A nanobody against a helical site on antibiotic biosynthesis monooxygenase

A helical surface that mixes charged and nonpolar side chains poses a double problem: a binder must cover the nonpolar patches while offering partners to the charges it screens from water. Such a site, acidic toward one end and basic at the other, lies on an antibiotic biosynthesis monooxygenase from Actinomycetota.

Target: MAGIVHIPFYATVFRGDKLEAALAELGPLTLRYGATQYAVHRNRDDRYKILFMATFEDKGGWDRFWDGPEARHFRAANQSYFQVPLVYTWNDLVVEGRFEPEPARAGLGNGREPGELGDVA

Starting nanobody: QVQLVESGGALVQPGGSLRLSCAASGFGSITVATRWYRQAPGKEREWVAYILYNTGRTSYEDSVKGRFTISRDDARNTVYLQMNSLKPEDTAVYYCAKFILDRDLYAGYSWGQGTQVTVSS

This is the structural model for those sequences.
């Protein structure tokens, strides 16, 4: 059953920038485990608060990611940057929207959106 | 494969400025972030600055804030590190690294060979 994980991280003293950088690299690692979206947001009013979010088709993908080698390494390598315990929640996606102007990219022959390659620049 | 070439390292006097460049070439991967690291003799490699590809967000190690600026030129596929008010403790080999996803969504770093910066009178 599809859902979204929220993890509110709280940085330790003077570690907000380090935590942000580490979380920015953690996000993409979810994709191999079935994440369909990820985001990291840093609170503008309290620079110690950073929200990690990832959308999964089912909770099993999240569980394999979070208990997997990359996420375990993240927690071990960065444990001094955030306060514990980490408390994540599993949430329903009630509604979502996005406005995108007409994109410049053109489709290729696979019947879906193009752009698997060629965007190195 | 992404290939990175650093340039711009030199011998400069304290208080001087340098601009390092990190030119990227290659195909088949998506850049998530570019970082500058440095390594002084006998010391561990430390991060200096980063820039996120999709948002352009930047962050800096405390010791270089206000003196160093990371930026990018997407048309030239190049990331820069502008270093002002250089101090002898900035002496190091400077490396750029890209955090990338390959076609199979495996994440990894690609590293350049480094460029030497020496600050002495």
């Amino acid at each position: 059953m599809a859902g979204i994980v929220h993890i509110p991280f709280y940085a330790t003293v003077f570690r907000g920038d380090k935590l942000e950088a580490a979380l920015a690299e953690l996000g993409p690692l979810t994709l191999r485990y079935g994440a369909t979206q990820y985001a990291v947001h840093r609170n503008r009013d309290d620079r110690y608060k950073i929200l990690f979010m990832a959308t999964f088709e089912d909770k099993g993908g999240w569980d394999r990611f979070w208990d997997g080698p990359e996420a375990r390494h993240f927690r071990a390598a960065n444990q001094s940057y955030f306060q514990v315990p980490l408390v994540y929640t599993w949430n329903d996606l009630v509604v979502e929207g996005r406005f995108e102007p007409e994109p410049a990219r053109a489709g290729l022959g696979n019947g879906r959106e193009p752009g698997e390659l060629g965007d190195v620049a | 494969q992404v290939q990175l070439v650093e340039s711009g390292g030199a011998l400069v006097q304290p208080g001087g400025s340098l601009r390092l460049s990190c030119a990227a070439s290659g195909f088949g991967s998506i850049t998530v972030a570019t970082r500058w690291y440095r390594q002084a003799p006998g010391k561990e490699r430390e991060w200096v600055a980063y820039i996120l590809y999709n948002t352009g967000r930047t962050s800096y190690e405390d010791s270089v804030k206000g003196r160093f600026t990371i930026s990018r030129d997407d048309a030239r596929n190049t990331v820069y590190l502008q270093m002002n008010s250089l101090k002898p403790e900035d002496t190091a080999v400077y490396y750029c690294a890209k955090f990338i996803l390959d076609r199979d969504l495996y994440a990894g770093y690609s590293w350049g060979q480094g460029t030497q910066v020496t600050v002495s009178s």

All structures and outcomes here are computed, and none has experimental support. Numbering is sequential along each chain and follows no antibody scheme.

In the starting model, binder R35 and R57 form salt bridges with target E25 and E20 respectively, while the CDR3 loop lies against target E25, P28, L31 and R32. Each trial modifies the best design so far, called the parent.

Bearing S to F at position 29 in CDR1 and N to K at position 54 in CDR2, the nanobody is predicted to bind more strongly. Neither position touches the target steadily, before or after, so the cause is unclear. The pose shifts, bringing binder W47 against target K18 and binder S59 against target D17. Both changes are kept.

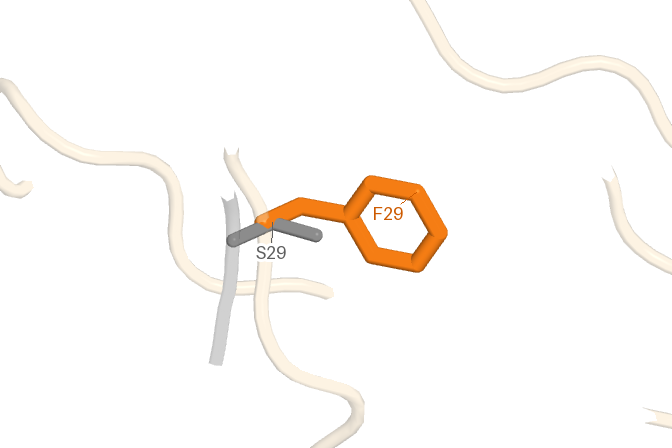
S to F at position 29, with the old side chain gray, the new one orange, and no target residue (blue elsewhere) near enough to draw. Each close-up shows one of several predicted models, with close polar atoms joined by dashes; some don't hold up in repeat predictions, and the text doesn't count them.

With F to M at position 99 and L to V at position 101, both in CDR3, predicted binding is greatly diminished. The parent's F99 rests on target E25, P28 and L29, and its L101 on target L31. The variant cannot be placed confidently, perhaps because its smaller side chains cover this patch poorly.

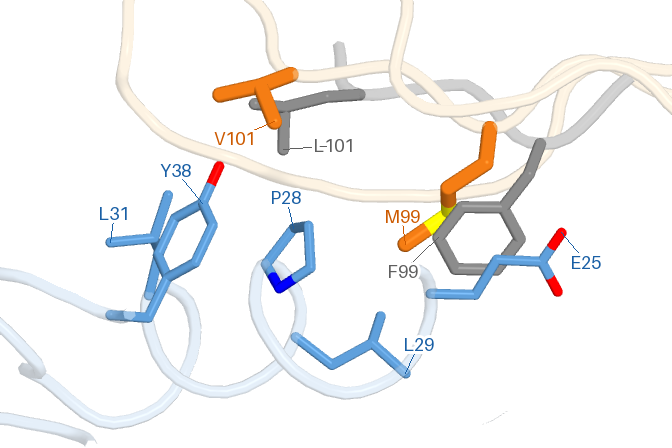
F to M at position 99 and L to V at position 101, beside target E25, P28, L29 and L31.

In silico, L to F at position 52 in CDR2 with L to I at position 101 should lower affinity. Binder residue 52 still meets target A24, and I101 reaches P28 as well as L31. However, the pose moves, and binder Y50 loses its hydrogen bond to the target's A21 backbone. Neither change can be blamed alone.

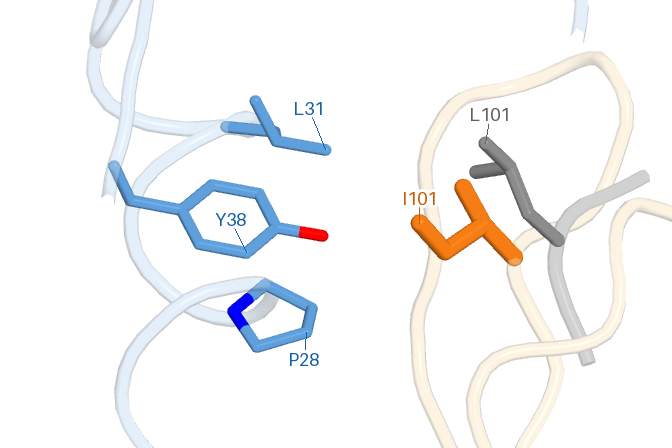
L to I at position 101, beside target P28, L31 and Y38.

The next trial combines K to Q at position 54 with L to G at position 105 in CDR3, and computed affinity falls. Position 54 remains without steady contact. The parent's L105 lies against target L31 and R32, whereas glycine only grazes R32, making lost packing a likely explanation.

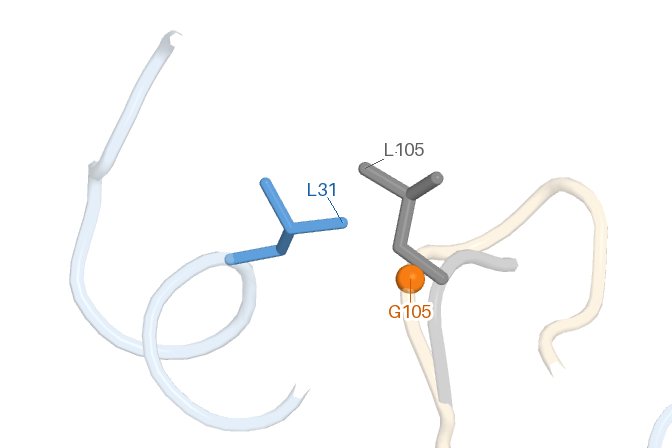
L to G at position 105, beside target L31.

With F to M at position 99 and D to K at position 104 in CDR3, the modelled interaction loses much of the parent's strength. No reliable pose emerges. The binder's F99 ring is gone, and residue 104, whose backbone hydrogen-bonds to target R32 in the parent, now carries a charge that may repel that arginine.

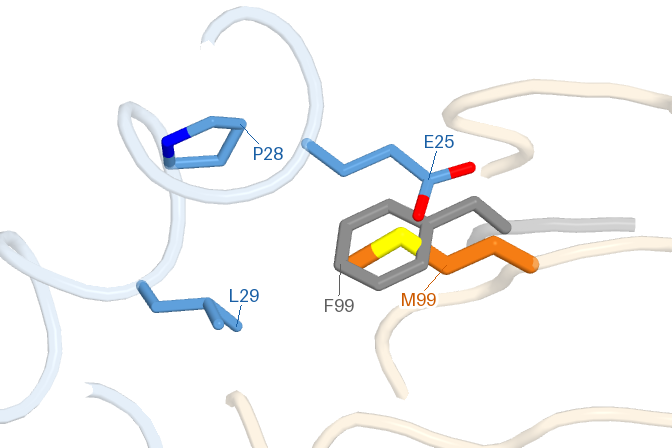
F to M at position 99, beside target E25, P28 and L29.

The variant with F to I at position 99 and L to V at position 105 is expected to bind far worse. Its placement is uncertain. Both new side chains branch close to the backbone and may fall short of the target surface from E25 to R32 that their predecessors cover.

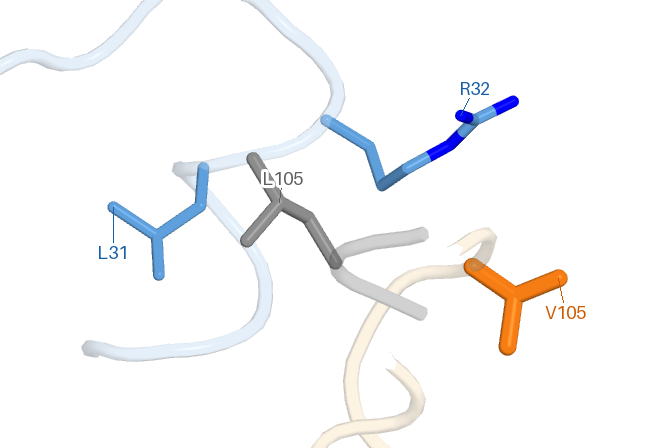
L to V at position 105, overlaid on the parent's pose near target L31 and R32.

Bearing F to M at position 99 and Y to D at position 106 in CDR3, the nanobody is predicted to bind much less strongly. The parent's Y106 lies against target R32 and hydrogen-bonds to it, while the variant finds no dependable pose. Every replacement of binder F99 shares this result, suggesting that the ring matters, though none tests it alone.

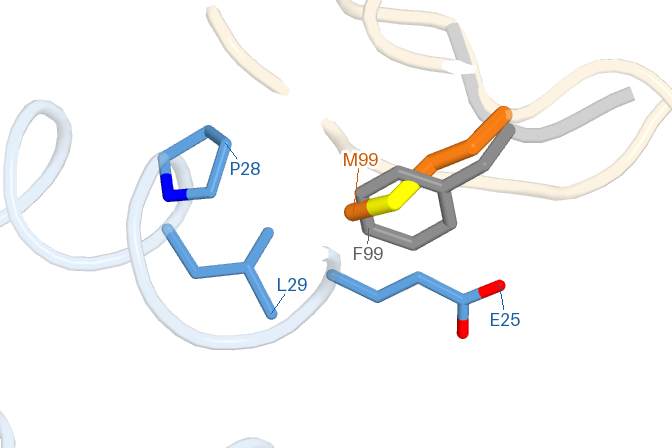
F to M at position 99, with target E25, P28 and L29.

With A to M at position 33 in CDR1, predicted binding is greatly enhanced. Alanine scarcely reaches target E25, whereas methionine settles against both A21 and E25, plausibly filling space beside the small A21. As the pose adjusts, binder Y50 trades its hydrogen bond to the A21 backbone for bonds to target E20 and the D17 backbone. This variant becomes the parent.

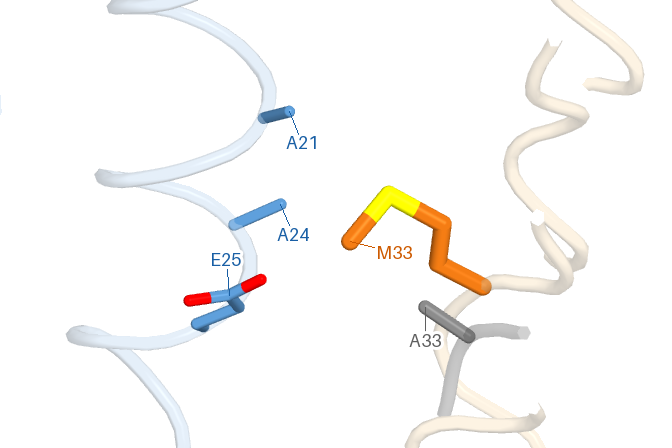
A to M at position 33, beside target A21, A24 and E25.

In silico, Y to V at position 50 with R to H at position 57, both in CDR2, should lower affinity sharply. Valine cannot make the tyrosine's hydrogen bonds and only brushes target A21. Histidine hydrogen-bonds to target E20, but the salt bridge is lost. Either change could loosen the hold on the acidic end.

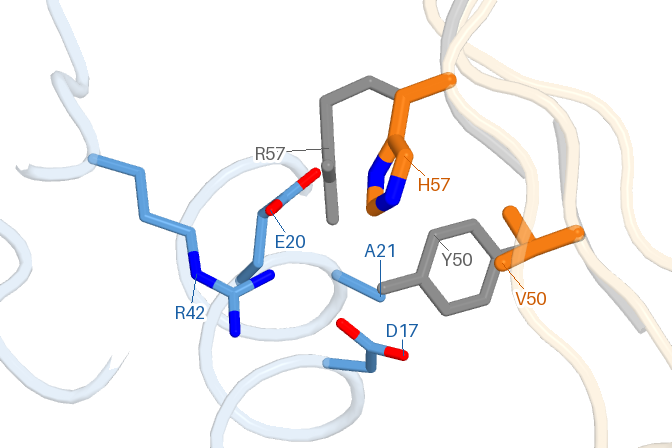
Y to V at position 50 and R to H at position 57, beside target D17, E20, A21 and R42.

Combining V to L at position 32 in CDR1 with L to P at position 105 lowers computed affinity. Binder residue 32 still touches target P28, but proline keeps only the L31 contact. Target R32 also loses its hydrogen bonds to binder Y106 and the D104 backbone, and a new salt bridge with D104 apparently does not compensate.

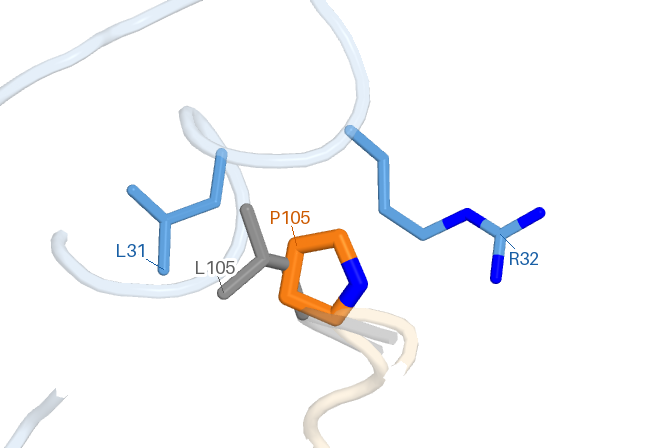
L to P at position 105, beside target L31 and R32.

With R to Y at position 57 alone, the modelled interaction is far weaker than the parent's. No trustworthy pose remains. Although the binder's arginine sits near the like charges of target R42 and R47, its salt bridge to E20, which neutral tyrosine cannot supply, seems to outweigh any repulsion.

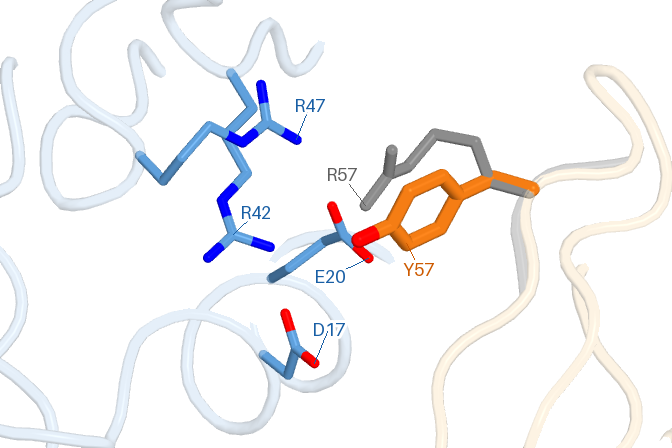
R to Y at position 57, overlaid on the parent's pose near target D17, E20, R42 and R47.

The variant with only L to V at position 105 is expected to bind far worse. Valine touches target L31 but misses R32, which loses its hydrogen bonds to binder D104 and Y106 while gaining one to the A107 backbone. Leucine's extra reach appears to help seat the loop.

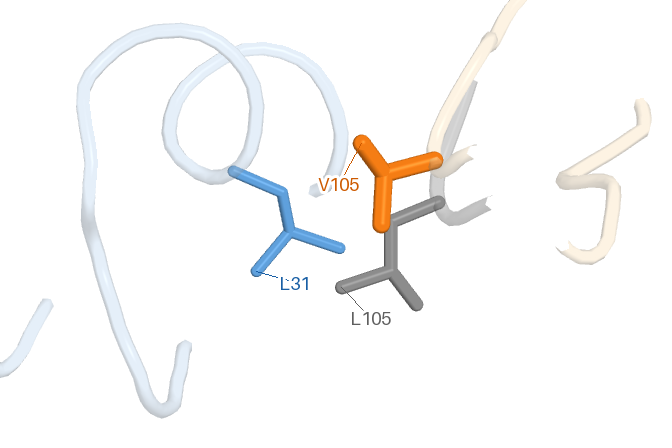
L to V at position 105, beside target L31.

Bearing S to I at position 59 in CDR2 and L to R at position 105, the nanobody is predicted to bind much less strongly. Isoleucine gives up serine's hydrogen bond to target D17 and leans on E20 instead. The new arginine makes no lasting contact, possibly because target R32 repels it.

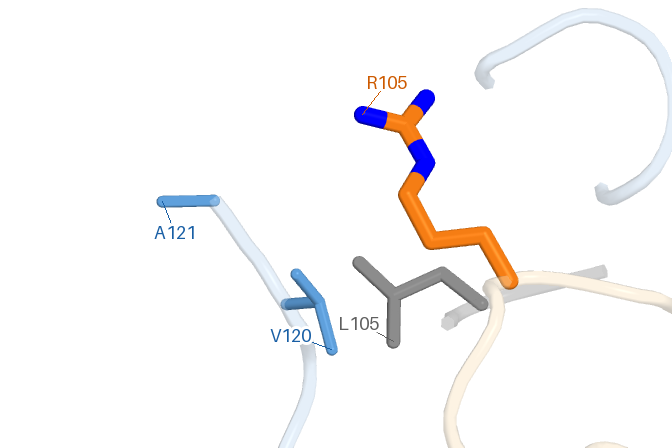
L to R at position 105, with target V120 and A121.

With M to I at position 33 and L to F at position 52, predicted binding is greatly diminished. Isoleucine hardly reaches target A21 and E25, while phenylalanine keeps the E20 contact and adds A24. Losing methionine's length is a plausible cause, although the ring may contribute.

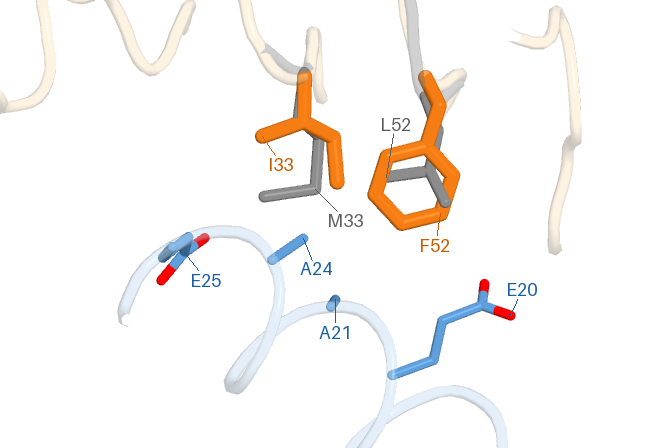
M to I at position 33 and L to F at position 52, beside target E20, A21, A24 and E25.

In silico, T to S at position 34 in CDR1 with L to I at position 101 should raise affinity. Position 34 has no steady contact in either form, while isoleucine adds target P28 to the L31 contact. That packing may help, but the same isoleucine appears in an earlier losing pair, so neither change earns sole credit. Both pass into the parent.

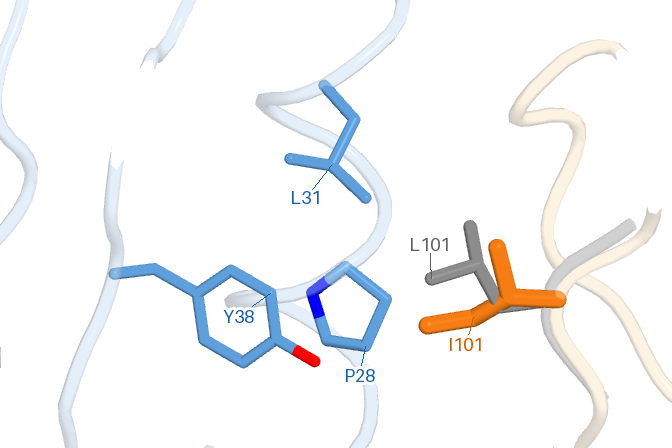
L to I at position 101, with target P28, L31 and Y38.

Pairing F to L at position 29 with Y to D at position 50 lowers computed affinity steeply. The complex cannot be modelled with confidence. The parent's F29 has no steady contact, so the likelier cause is aspartate, which removes the Y50 ring and would put negative charge beside target D17 and E20.

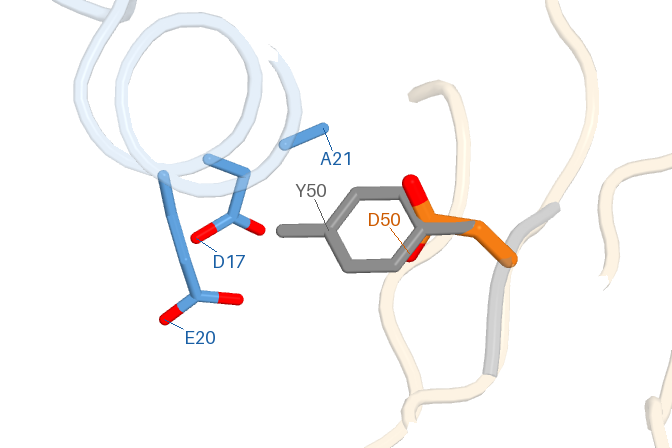
Y to D at position 50, overlaid on the parent's pose near target D17, E20 and A21.

With Y to Q at position 106, the modelled interaction keeps about the strength of the parent's. Glutamine still lies against target R32 without the tyrosine's hydrogen bond, suggesting that this bond is dispensable. The parent is retained.

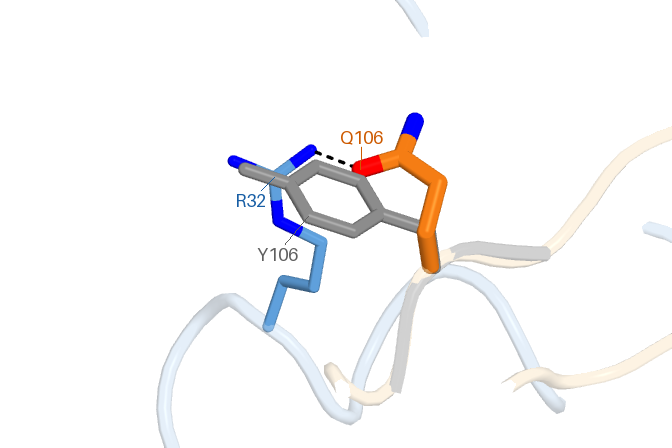
Y to Q at position 106, beside target R32.

The best design overall carries F29, M33, S34, K54 and I101, and is predicted to bind far better than the start, with a confidently modelled interface.

Final nanobody: QVQLVESGGALVQPGGSLRLSCAASGFGFITVMSRWYRQAPGKEREWVAYILYKTGRTSYEDSVKGRFTISRDDARNTVYLQMNSLKPEDTAVYYCAKFIIDRDLYAGYSWGQGTQVTVSS

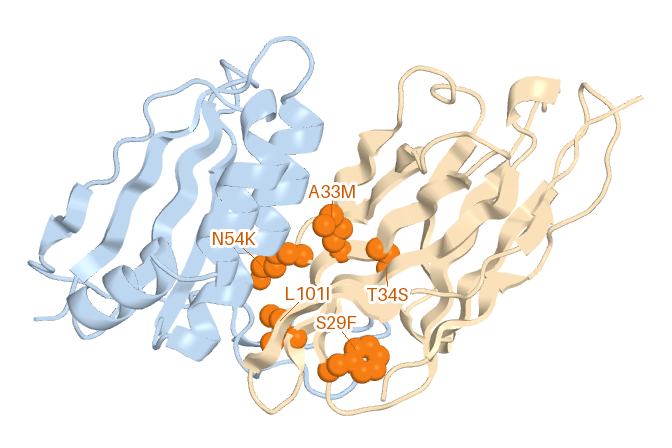
The final complex, with the target pale blue, the binder pale orange and side chains that differ from the start as orange spheres.

At the acidic end of the site, the predictions favor positive charge and hydrogen-bond donors: binder R57, Y50 and S59 facing target D17 and E20. In the middle they favor a long, flexible M33 over target A21 and E25, with binder R35 and Y109, neither varied here, pairing with E25. Toward the basic end they favor nonpolar cover, with binder F99 and I101 spanning target P28, L29 and L31, and binder L105 reaching both L31 and R32. Binder position 106 accepts tyrosine or glutamine. The clearest things to avoid are removing the charge at binder position 57 and shortening the side chain at 33 or 105. Paired changes also argue against losing the ring at 50 or 99, adding one at 52, or placing like charges opposite either end of the site.